# Notebook: a nanobody against HPr, one edit at a time

The target was HPr, the small phosphocarrier protein of the bacterial sugar-uptake system, and the binder was a nanobody.

Target sequence (HPr): MPLERLVTVTNPLGLHARPSARLVTVVNQFKSRVLLRRADDPNFVDAGSILSVMFLAAARGTPLVIRVEGEDEAAAMAAVVALFSEGQESSHVF

Starting binder sequence: QVQLVESGGGLVQVGGSLRLSCVVSGSIPSLQIVGWYRQAPGKRREMVADITNSGSINYAGSVKGRFTISRDNAKKTSYLQMNNVKPEDTGVYYCRLLTRDSYWGQGTQVTVSS

Co-folded model of the target and the binder:
């Protein structure tokens, strides 16, 4: 089974271009496949693609499911989850 | 911590019905997904259905129209109503709670006989 975790978008402007680019940059540092979906939508998008991430249209408060599978999946999951851990500051916090 | 206990598995005839229950104990975030998964011998564990805290529901195509997932938040319980069961529904059924972490139950065996 791939790893899965639930996170919430905390960035006041949602998952717009800047946090989406940051997410894609982090994801592409790993060999594992990273997918995202909205909790109310069964369809995953590729978290390594900025266009796919932006199509989620994830506003602040949106619950997302992260799915990760691969050789470095634990490290990849930890890095992605960390992007969603903080509150109100900085362009690198979701 | 969070614990999940499945019950209601057993032997059921083709075309019959069975209801599975999953009782969740411990602290549960307001935003969570409860799901049912199954694993047949020699196959990967696959999603059957899930339901969010807000009531949004997803089904696997192979069970849509035959299975119904529900939840009772007061009892911290999820149900999987399995109707018109088929031989391919045979397997171990697992309850899963998805929060920031993934929590699994021990599984309950369902065997569909002809």
């Amino acid at each position: 089974m791939p790893l899965e975790r639930l996170v919430t978008v905390t960035n006041p402007l949602g998952l717009h271009a800047r946090p989406s680019a940051r997410l894609v940059t982090v994801v592409n540092q790993f060999k594992s496949r990273v997918l995202l979906r909205r909790a109310d939508d069964p369809n995953f998008v590729d978290a390594g693609s900025i266009l796919s991430v932006m199509f989620l249209a994830a506003a602040r408060g949106t619950p997302l499911v992260i799915r990760v599978e691969g050789e470095d999946e634990a490290a990849a999951m930890a890095a992605v989850v960390a992007l969603f851990s903080e509150g109100q500051e900085s362009s690198h916090v979701f | 911590q969070v614990q999940l206990v499945e019950s209601g598995g057993g032997l059921v005839q083709v075309g019959g019905s069975l209801r599975l229950s999953c009782v969740v104990s411990g602290s549960i975030p307001s935003l969570q997904i409860v799901g049912w998964y199954r694993q047949a011998p020699g196959k990967r564990r696959e999603m059957v259905a899930d339901i969010t805290n807000s009531g949004s529901i997803n089904y696997a195509g192979s069970v849509k129209g035959r299975f119904t997932i529900s939840r009772d938040n007061a009892k911290k319980t999820s149900y999987l109503q399995m109707n018109n069961v088929k031989p391919e529904d045979t397997g171990v059924y697992y309850c899963r709670l998805l929060t920031r972490d993934s929590y699994w139950g021990q599984g309950t065996q369902v065997t569909v006989s002809s």

Residues are numbered sequentially along each chain, not by an antibody numbering scheme. Every structure and every binding outcome below was computed; nothing was measured.

In the starting model, the binder's CDR3 lay along the target's edge strand, E4 to T8. L98 sat at the center, in contact with the target's E4, R5, L6 and V65, while T99 paired backbone to backbone with L6. Charges flanked this patch: the binder's R96 faced the target's E4, and D101 faced R5. R100 used its backbone to hydrogen-bond R5 and also bonded S85. From CDR1, I33 rested on L6 and A39. From CDR2, D50 formed a salt bridge with R37, while T52, S56 and N58 touched A39, D40 and P42 respectively. Framework residues Y37, R45 and W104 gathered around the target's M1, and R44 paired with E69.

Each candidate was compared with the parent, the best design so far.

## Candidate 1: T99V

The edit was T99V, in the middle of CDR3. Introduced into this binder, it was predicted to be a neutral change for binding, and the parent stayed as it was.

T99 had paired with the target's L6 through the backbone. In the new model V99 made only slight contact with L6, and two neighbors loosened: L98 no longer touched E4, and R100 lost its bond to S85. Those losses would suggest a weaker design, so the contacts do not explain the level result. Valine is close to threonine in size, which may be why the exchange was tolerated.

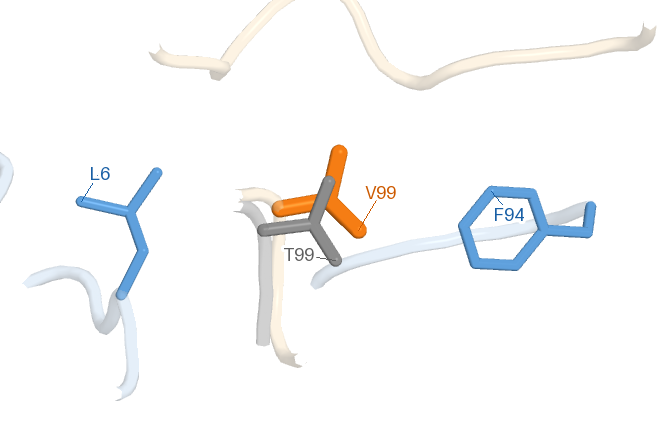
Close-up of T99V, with the old side chain in gray, the new one in orange, and the target's L6 and F94 in blue. In every panel, a dashed line is a polar contact in that particular model; a bond that most other predictions lack is treated as absent in the text.

## Candidate 2: R100Q

The edit was R100Q, near the end of CDR3. Binding of the target by this binder after R100Q was predicted to remain comparable, and the parent was kept.

R100 had bonded the target's R5 through its backbone and had also reached S85. Q100 kept the backbone bond to R5 and lost the one to S85. The retained bond does not rely on the side chain, which probably helps explain why the shorter, uncharged glutamine cost so little.

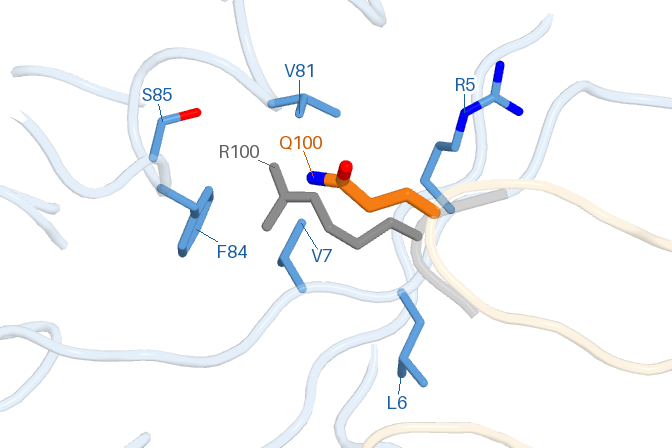
Close-up of R100Q, with the target's R5, L6, V7, V81, F84 and S85.

## Candidate 3: R96H

The edit was R96H, at the start of the CDR3 contact region. Note re R96H: predicted to weaken affinity for the target, and by a large margin. The parent was unchanged.

R96 had formed a salt bridge with the target's E4. With H96 the model settled on no clear placement, so there were no new contacts to compare. Histidine is shorter than arginine and mostly uncharged near neutral pH, so it may have been a poorer partner for the acidic E4.

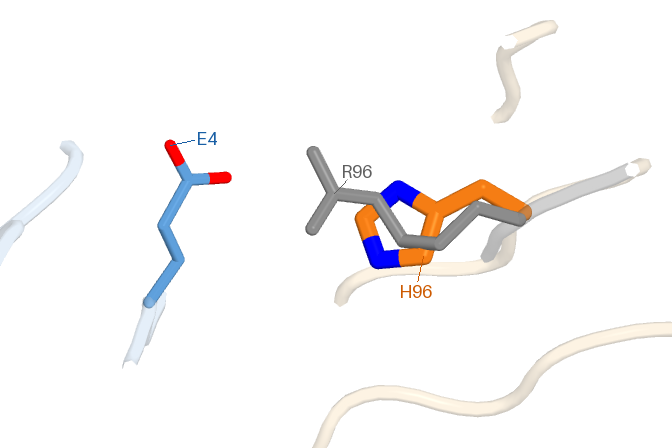
Close-up of R96H beside the target's E4.

## Candidate 4: R96Y

The edit was R96Y, at the same position in the same parent. Affinity of the binder for the target following R96Y, with the parent as reference, was predicted to be maintained. The parent still stood.

The salt bridge from R96 to the target's E4 was replaced by a hydrogen bond from Y96 to the same residue. Tyrosine is uncharged, so a full positive charge did not appear essential here. A long side chain with a polar end seemed able to serve E4 as well.

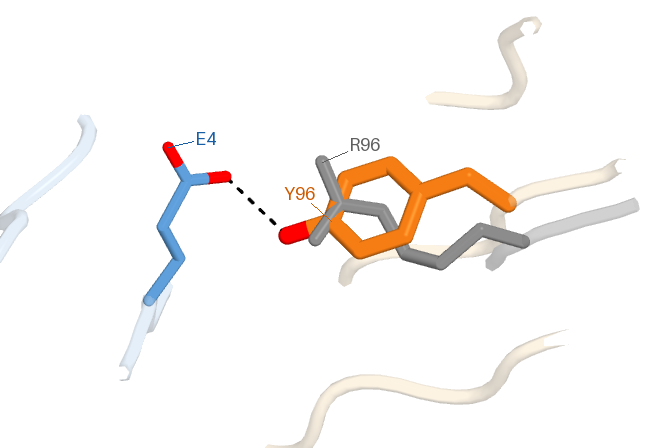
Close-up of R96Y beside the target's E4.

## Candidate 5: L98T

The edit was L98T, at the center of CDR3. Quick pass on L98T: it seemed to hurt binding badly, as predicted, and the parent was retained.

L98 had filled a spot against the target's E4, R5, L6 and V65. With T98 the prediction no longer gave a dependable pose, so its contacts could not be read. Threonine is smaller and more polar than leucine, and probably offered this largely greasy patch too little.

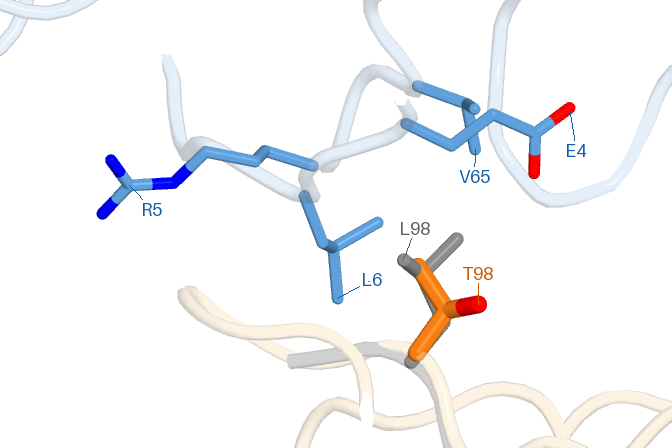
Close-up of L98T, with the target's E4, R5, L6 and V65.

## Candidate 6: R96I

The edit was R96I, back at the position facing the target's E4. Affinity for the target after R96I: reduced, and strongly so, according to the prediction. The parent did not change.

The parent's R96 held E4 through a salt bridge. No trustworthy arrangement emerged with I96. Isoleucine can neither carry a charge nor form a side-chain hydrogen bond, so it probably left the acidic E4 without a partner.

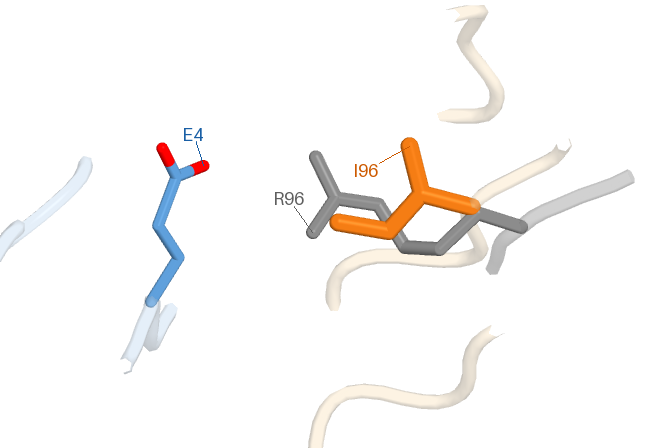
Close-up of R96I beside the target's E4.

## Candidate 7: L98F

The edit was L98F, an aromatic ring in place of the central leucine. Introduced into this binder, L98F was predicted to be a severe setback for binding. The parent remained in place.

L98 had lain against the target's E4, R5, L6 and V65. The F98 model was too uncertain to show what replaced those contacts. Phenylalanine is as greasy as leucine, so lost hydrophobicity is an unlikely cause; its larger, flat ring may simply have fitted poorly.

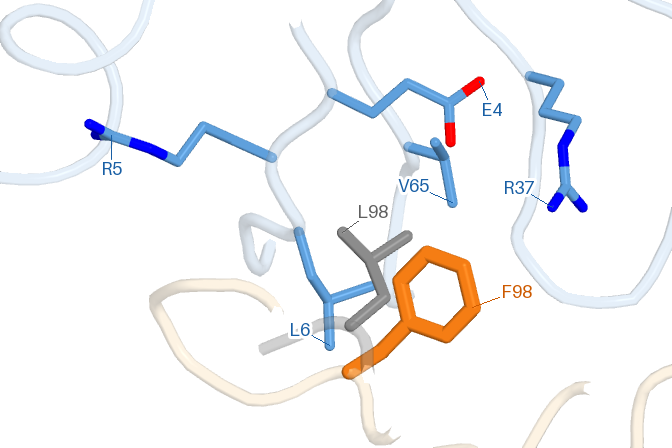
Close-up of L98F, with the target's E4, R5, L6, R37 and V65.

## Candidate 8: T99F

The edit was T99F, next to that leucine. Binding of the target by this binder after T99F was predicted to deteriorate sharply, and the parent was left alone.

T99 had paired with the target's L6 backbone to backbone. F99 came back without a reliable pose. Valine, of similar size to threonine, had been tolerated here, so the bulk of phenylalanine is the likelier problem.

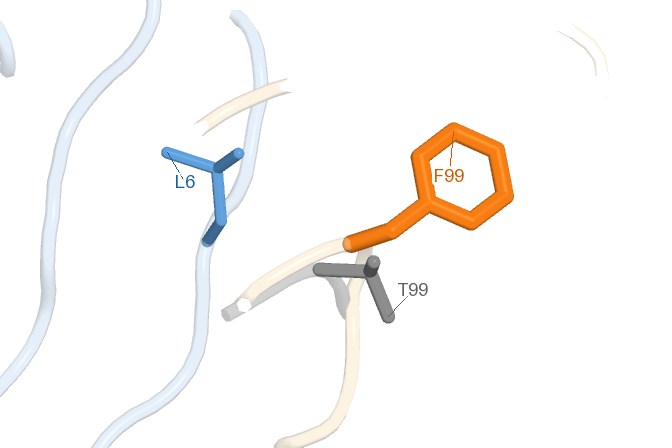
Close-up of T99F beside the target's L6.

## Candidate 9: L31I

The edit was L31I, in CDR1. Note re L31I: predicted to improve affinity for the target, by a plain margin. It was carried forward, and the parent now held I31.

L31 had made only slight contact with the target's L6, T8 and P63. I31 settled firmly against P63, and elsewhere the side chain of R100 gained a hydrogen bond to the backbone of V81. Leucine and isoleucine are equally greasy and nearly equal in size, so the gain probably came from shape, with the branch nearer the backbone suiting P63 better.

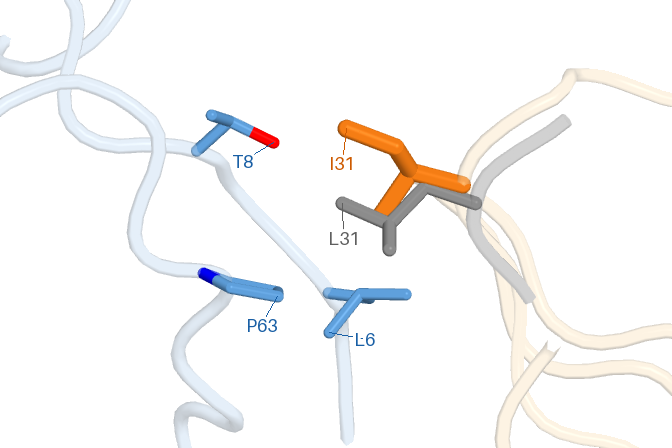
Close-up of L31I, with the target's L6, T8 and P63.

## Candidate 10: R96F

The edit was R96F, made in the parent carrying I31. Affinity of the binder for the target following R96F, with the parent as reference, was predicted to decrease greatly. The parent held.

R96 still formed its salt bridge with the target's E4 before the edit; afterwards the model gave no firm placement. Phenylalanine resembles the tolerated tyrosine but lacks its hydroxyl group. That comparison, though made across two parents, suggests that the polar end mattered more than the ring.

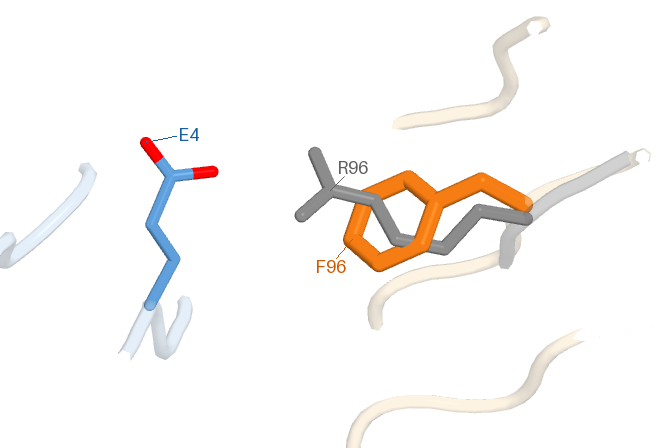
Close-up of R96F, laid onto the earlier design's pose, beside the target's E4.

## Candidate 11: L98V

The edit was L98V, a small trim of the central CDR3 side chain. Quick pass on L98V: predicted to hurt binding, with a large drop. The parent was kept.

L98 had covered the target's E4, R5, L6 and V65, and the V98 model offered no secure view of what remained. Valine is still greasy but shorter than leucine, so it may not have filled the same space.

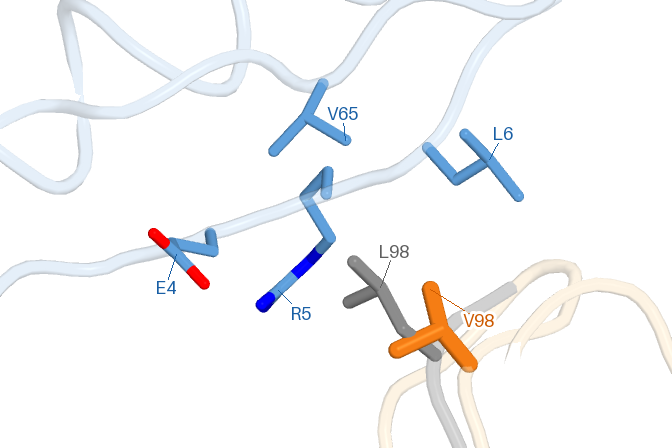
Close-up of L98V, laid onto the earlier design's pose, with the target's E4, R5, L6 and V65.

## Candidate 12: L98Y

The edit was L98Y, a ring with a polar end at the same central position. Affinity for the target after L98Y: much reduced, by prediction. The parent stayed.

The leucine's contacts with the target's E4, R5, L6 and V65 could not be traced in the new model, whose pose was unreliable. Tyrosine is bulkier than leucine, and as with phenylalanine, that extra size was probably hard to accommodate.

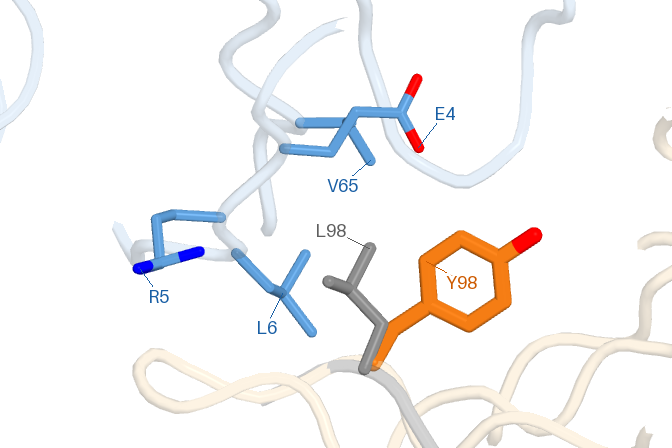
Close-up of L98Y, laid onto the earlier design's pose, with the target's E4, R5, L6 and V65.

## Candidate 13: S30E

The edit was S30E, in CDR1 beside I31. Introduced into this binder, S30E was predicted to be a neutral change for binding, so the parent was not replaced.

S30 had no steady contact with the target, and neither did E30. A new negative charge that meets no partner would be expected to change little, which agrees with the result.

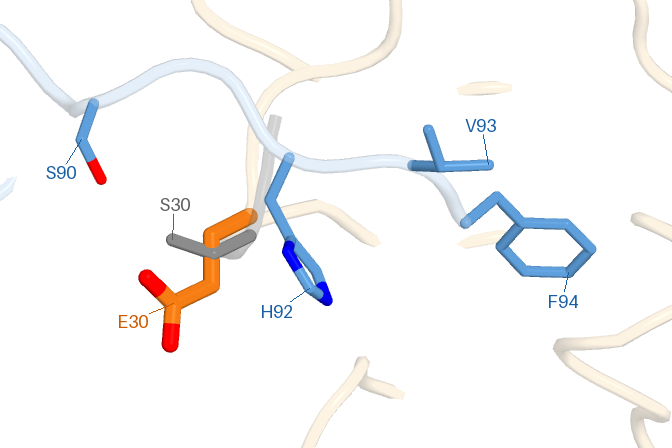
Close-up of S30E, with the target's S90, H92, V93 and F94.

## Candidate 14: L98W

The edit was L98W, the largest side chain placed at this position. Binding of the target by this binder after L98W was predicted to deteriorate by a wide margin. The parent was unaffected.

L98 had rested on the target's E4, R5, L6 and V65. With W98, the prediction found no convincing way to seat the binder. Tryptophan is far larger than leucine, so crowding is again the likely reason.

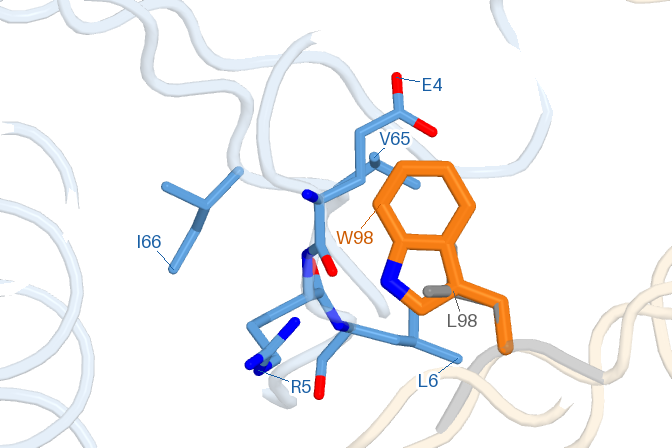
Close-up of L98W, laid onto the earlier design's pose, with the target's E4, R5, L6, V65 and I66.

## Candidate 15: N58I

The edit was N58I, in CDR2. Note re N58I: predicted to improve affinity for the target, and by a large margin. It was carried forward, so the parent now held both I31 and I58.

N58 had touched only the target's P42. I58 covered D40, D41 and P42, and a greasy side chain probably suited the proline better than polar asparagine did. Farther off, the binder also engaged the target's C-terminal tail: V24 and I28 rested on F94, and I28 paired with S91 backbone to backbone. The contacts do not show how an edit at position 58 brought that about.

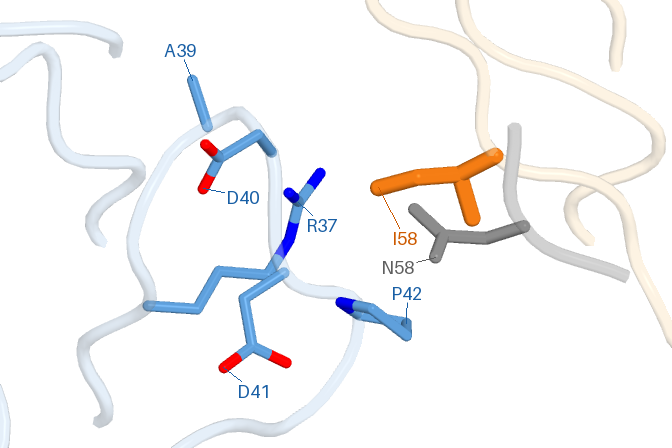
Close-up of N58I, with the target's R37, A39, D40, D41 and P42.

## Candidate 16: I58T

The edit was I58T, at the position just changed. Affinity of the binder for the target following I58T, with the parent as reference, was predicted to decrease greatly. The parent kept its isoleucine.

I58 had covered the target's D40, D41 and P42; T58 made only slight contact with P42. The tail contacts of V24 and I28 with F94, and of I28 with S91, disappeared as well. A salt bridge between the binder's D101 and the target's R5 formed but did not make up the difference. Threonine is smaller and more polar than isoleucine, which fits the lost coverage.

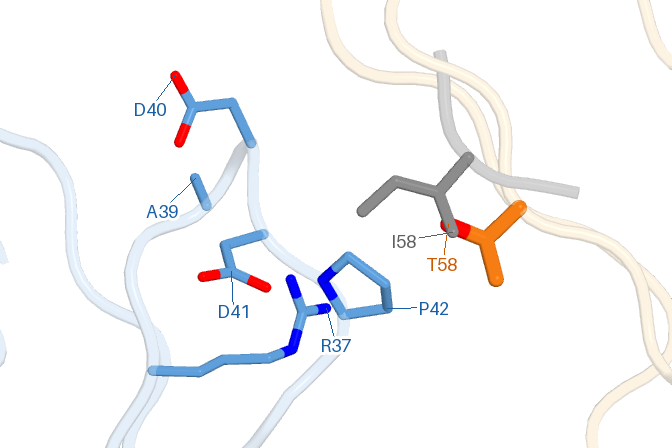
Close-up of I58T, with the target's R37, A39, D40, D41 and P42.

## Candidate 17: P29I

The edit was P29I, in CDR1 beside I28. Quick pass on P29I: it seemed to hurt binding severely, as predicted, and the parent was retained.

P29 had made light contact with the target's Q88, E89 and S90, and I29 made no steady contact. The larger change lay nearby, where V24 and I28 lost F94 and I28 lost S91. I31 gained L6 and D101 gained a salt bridge with R5, but R100 now sat close to the like charge of R5. Proline is unusually rigid, so it may have helped hold CDR1 in a shape that met the tail.

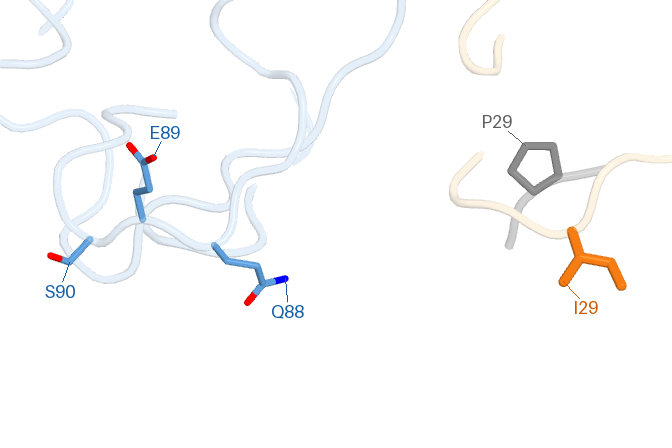
Close-up of P29I, with the target's Q88, E89 and S90.

## Candidate 18: L98V

The edit was L98V again, now in the parent with I31 and I58. Affinity for the target after L98V: predicted to be far lower, and the parent was kept.

L98 still lay on the target's E4, R5, L6 and V65 in this parent, and V98 again yielded no usable pose. The stronger predicted contacts elsewhere did not rescue the shorter side chain, which suggests that this position needs leucine's full size.

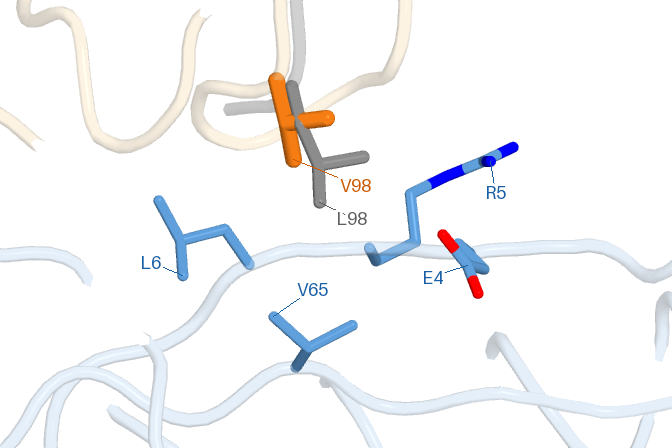
Close-up of L98V, laid onto the earlier design's pose, with the target's E4, R5, L6 and V65.

## The best design, and what this target wants

The overall best was the parent carrying L31I and N58I, predicted to bind far better than the starting design.

Final binder sequence: QVQLVESGGGLVQVGGSLRLSCVVSGSIPSIQIVGWYRQAPGKRREMVADITNSGSIIYAGSVKGRFTISRDNAKKTSYLQMNNVKPEDTGVYYCRLLTRDSYWGQGTQVTVSS

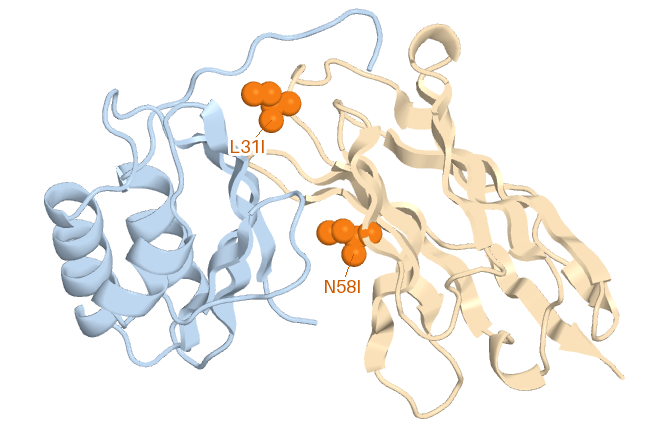
The whole final complex, with the target in pale blue, the binder in pale orange, and the side chains that differ from the start as orange spheres.

The predictions favor a binder that lays CDR3 along the target's strand from E4 to L6. Position 98 carries the center and wants leucine: smaller valine and threonine and larger phenylalanine, tyrosine and tryptophan all fared far worse. Position 96 wants a long side chain with a polar end for the target's E4. Arginine and tyrosine served; histidine, isoleucine and phenylalanine did not. Position 99 accepts threonine or valine but not bulky phenylalanine. At position 100, glutamine matched arginine in the starting design, so the charge there looked dispensable, although this was not retested in the final one.

Around that center, the predictions favor greasy, branched side chains facing the target's prolines: isoleucine at 31 against P63, and isoleucine at 58 against P42 and its neighbors D40 and D41. Threonine at 58 is best avoided.

The target's tail, S90 to F94, appears worth engaging. In the final model V24, I28, V34, R71, N73 and K76 all met F94, and P29 is best left in place. How much the tail itself adds remains uncertain, because its contacts came and went together with other changes.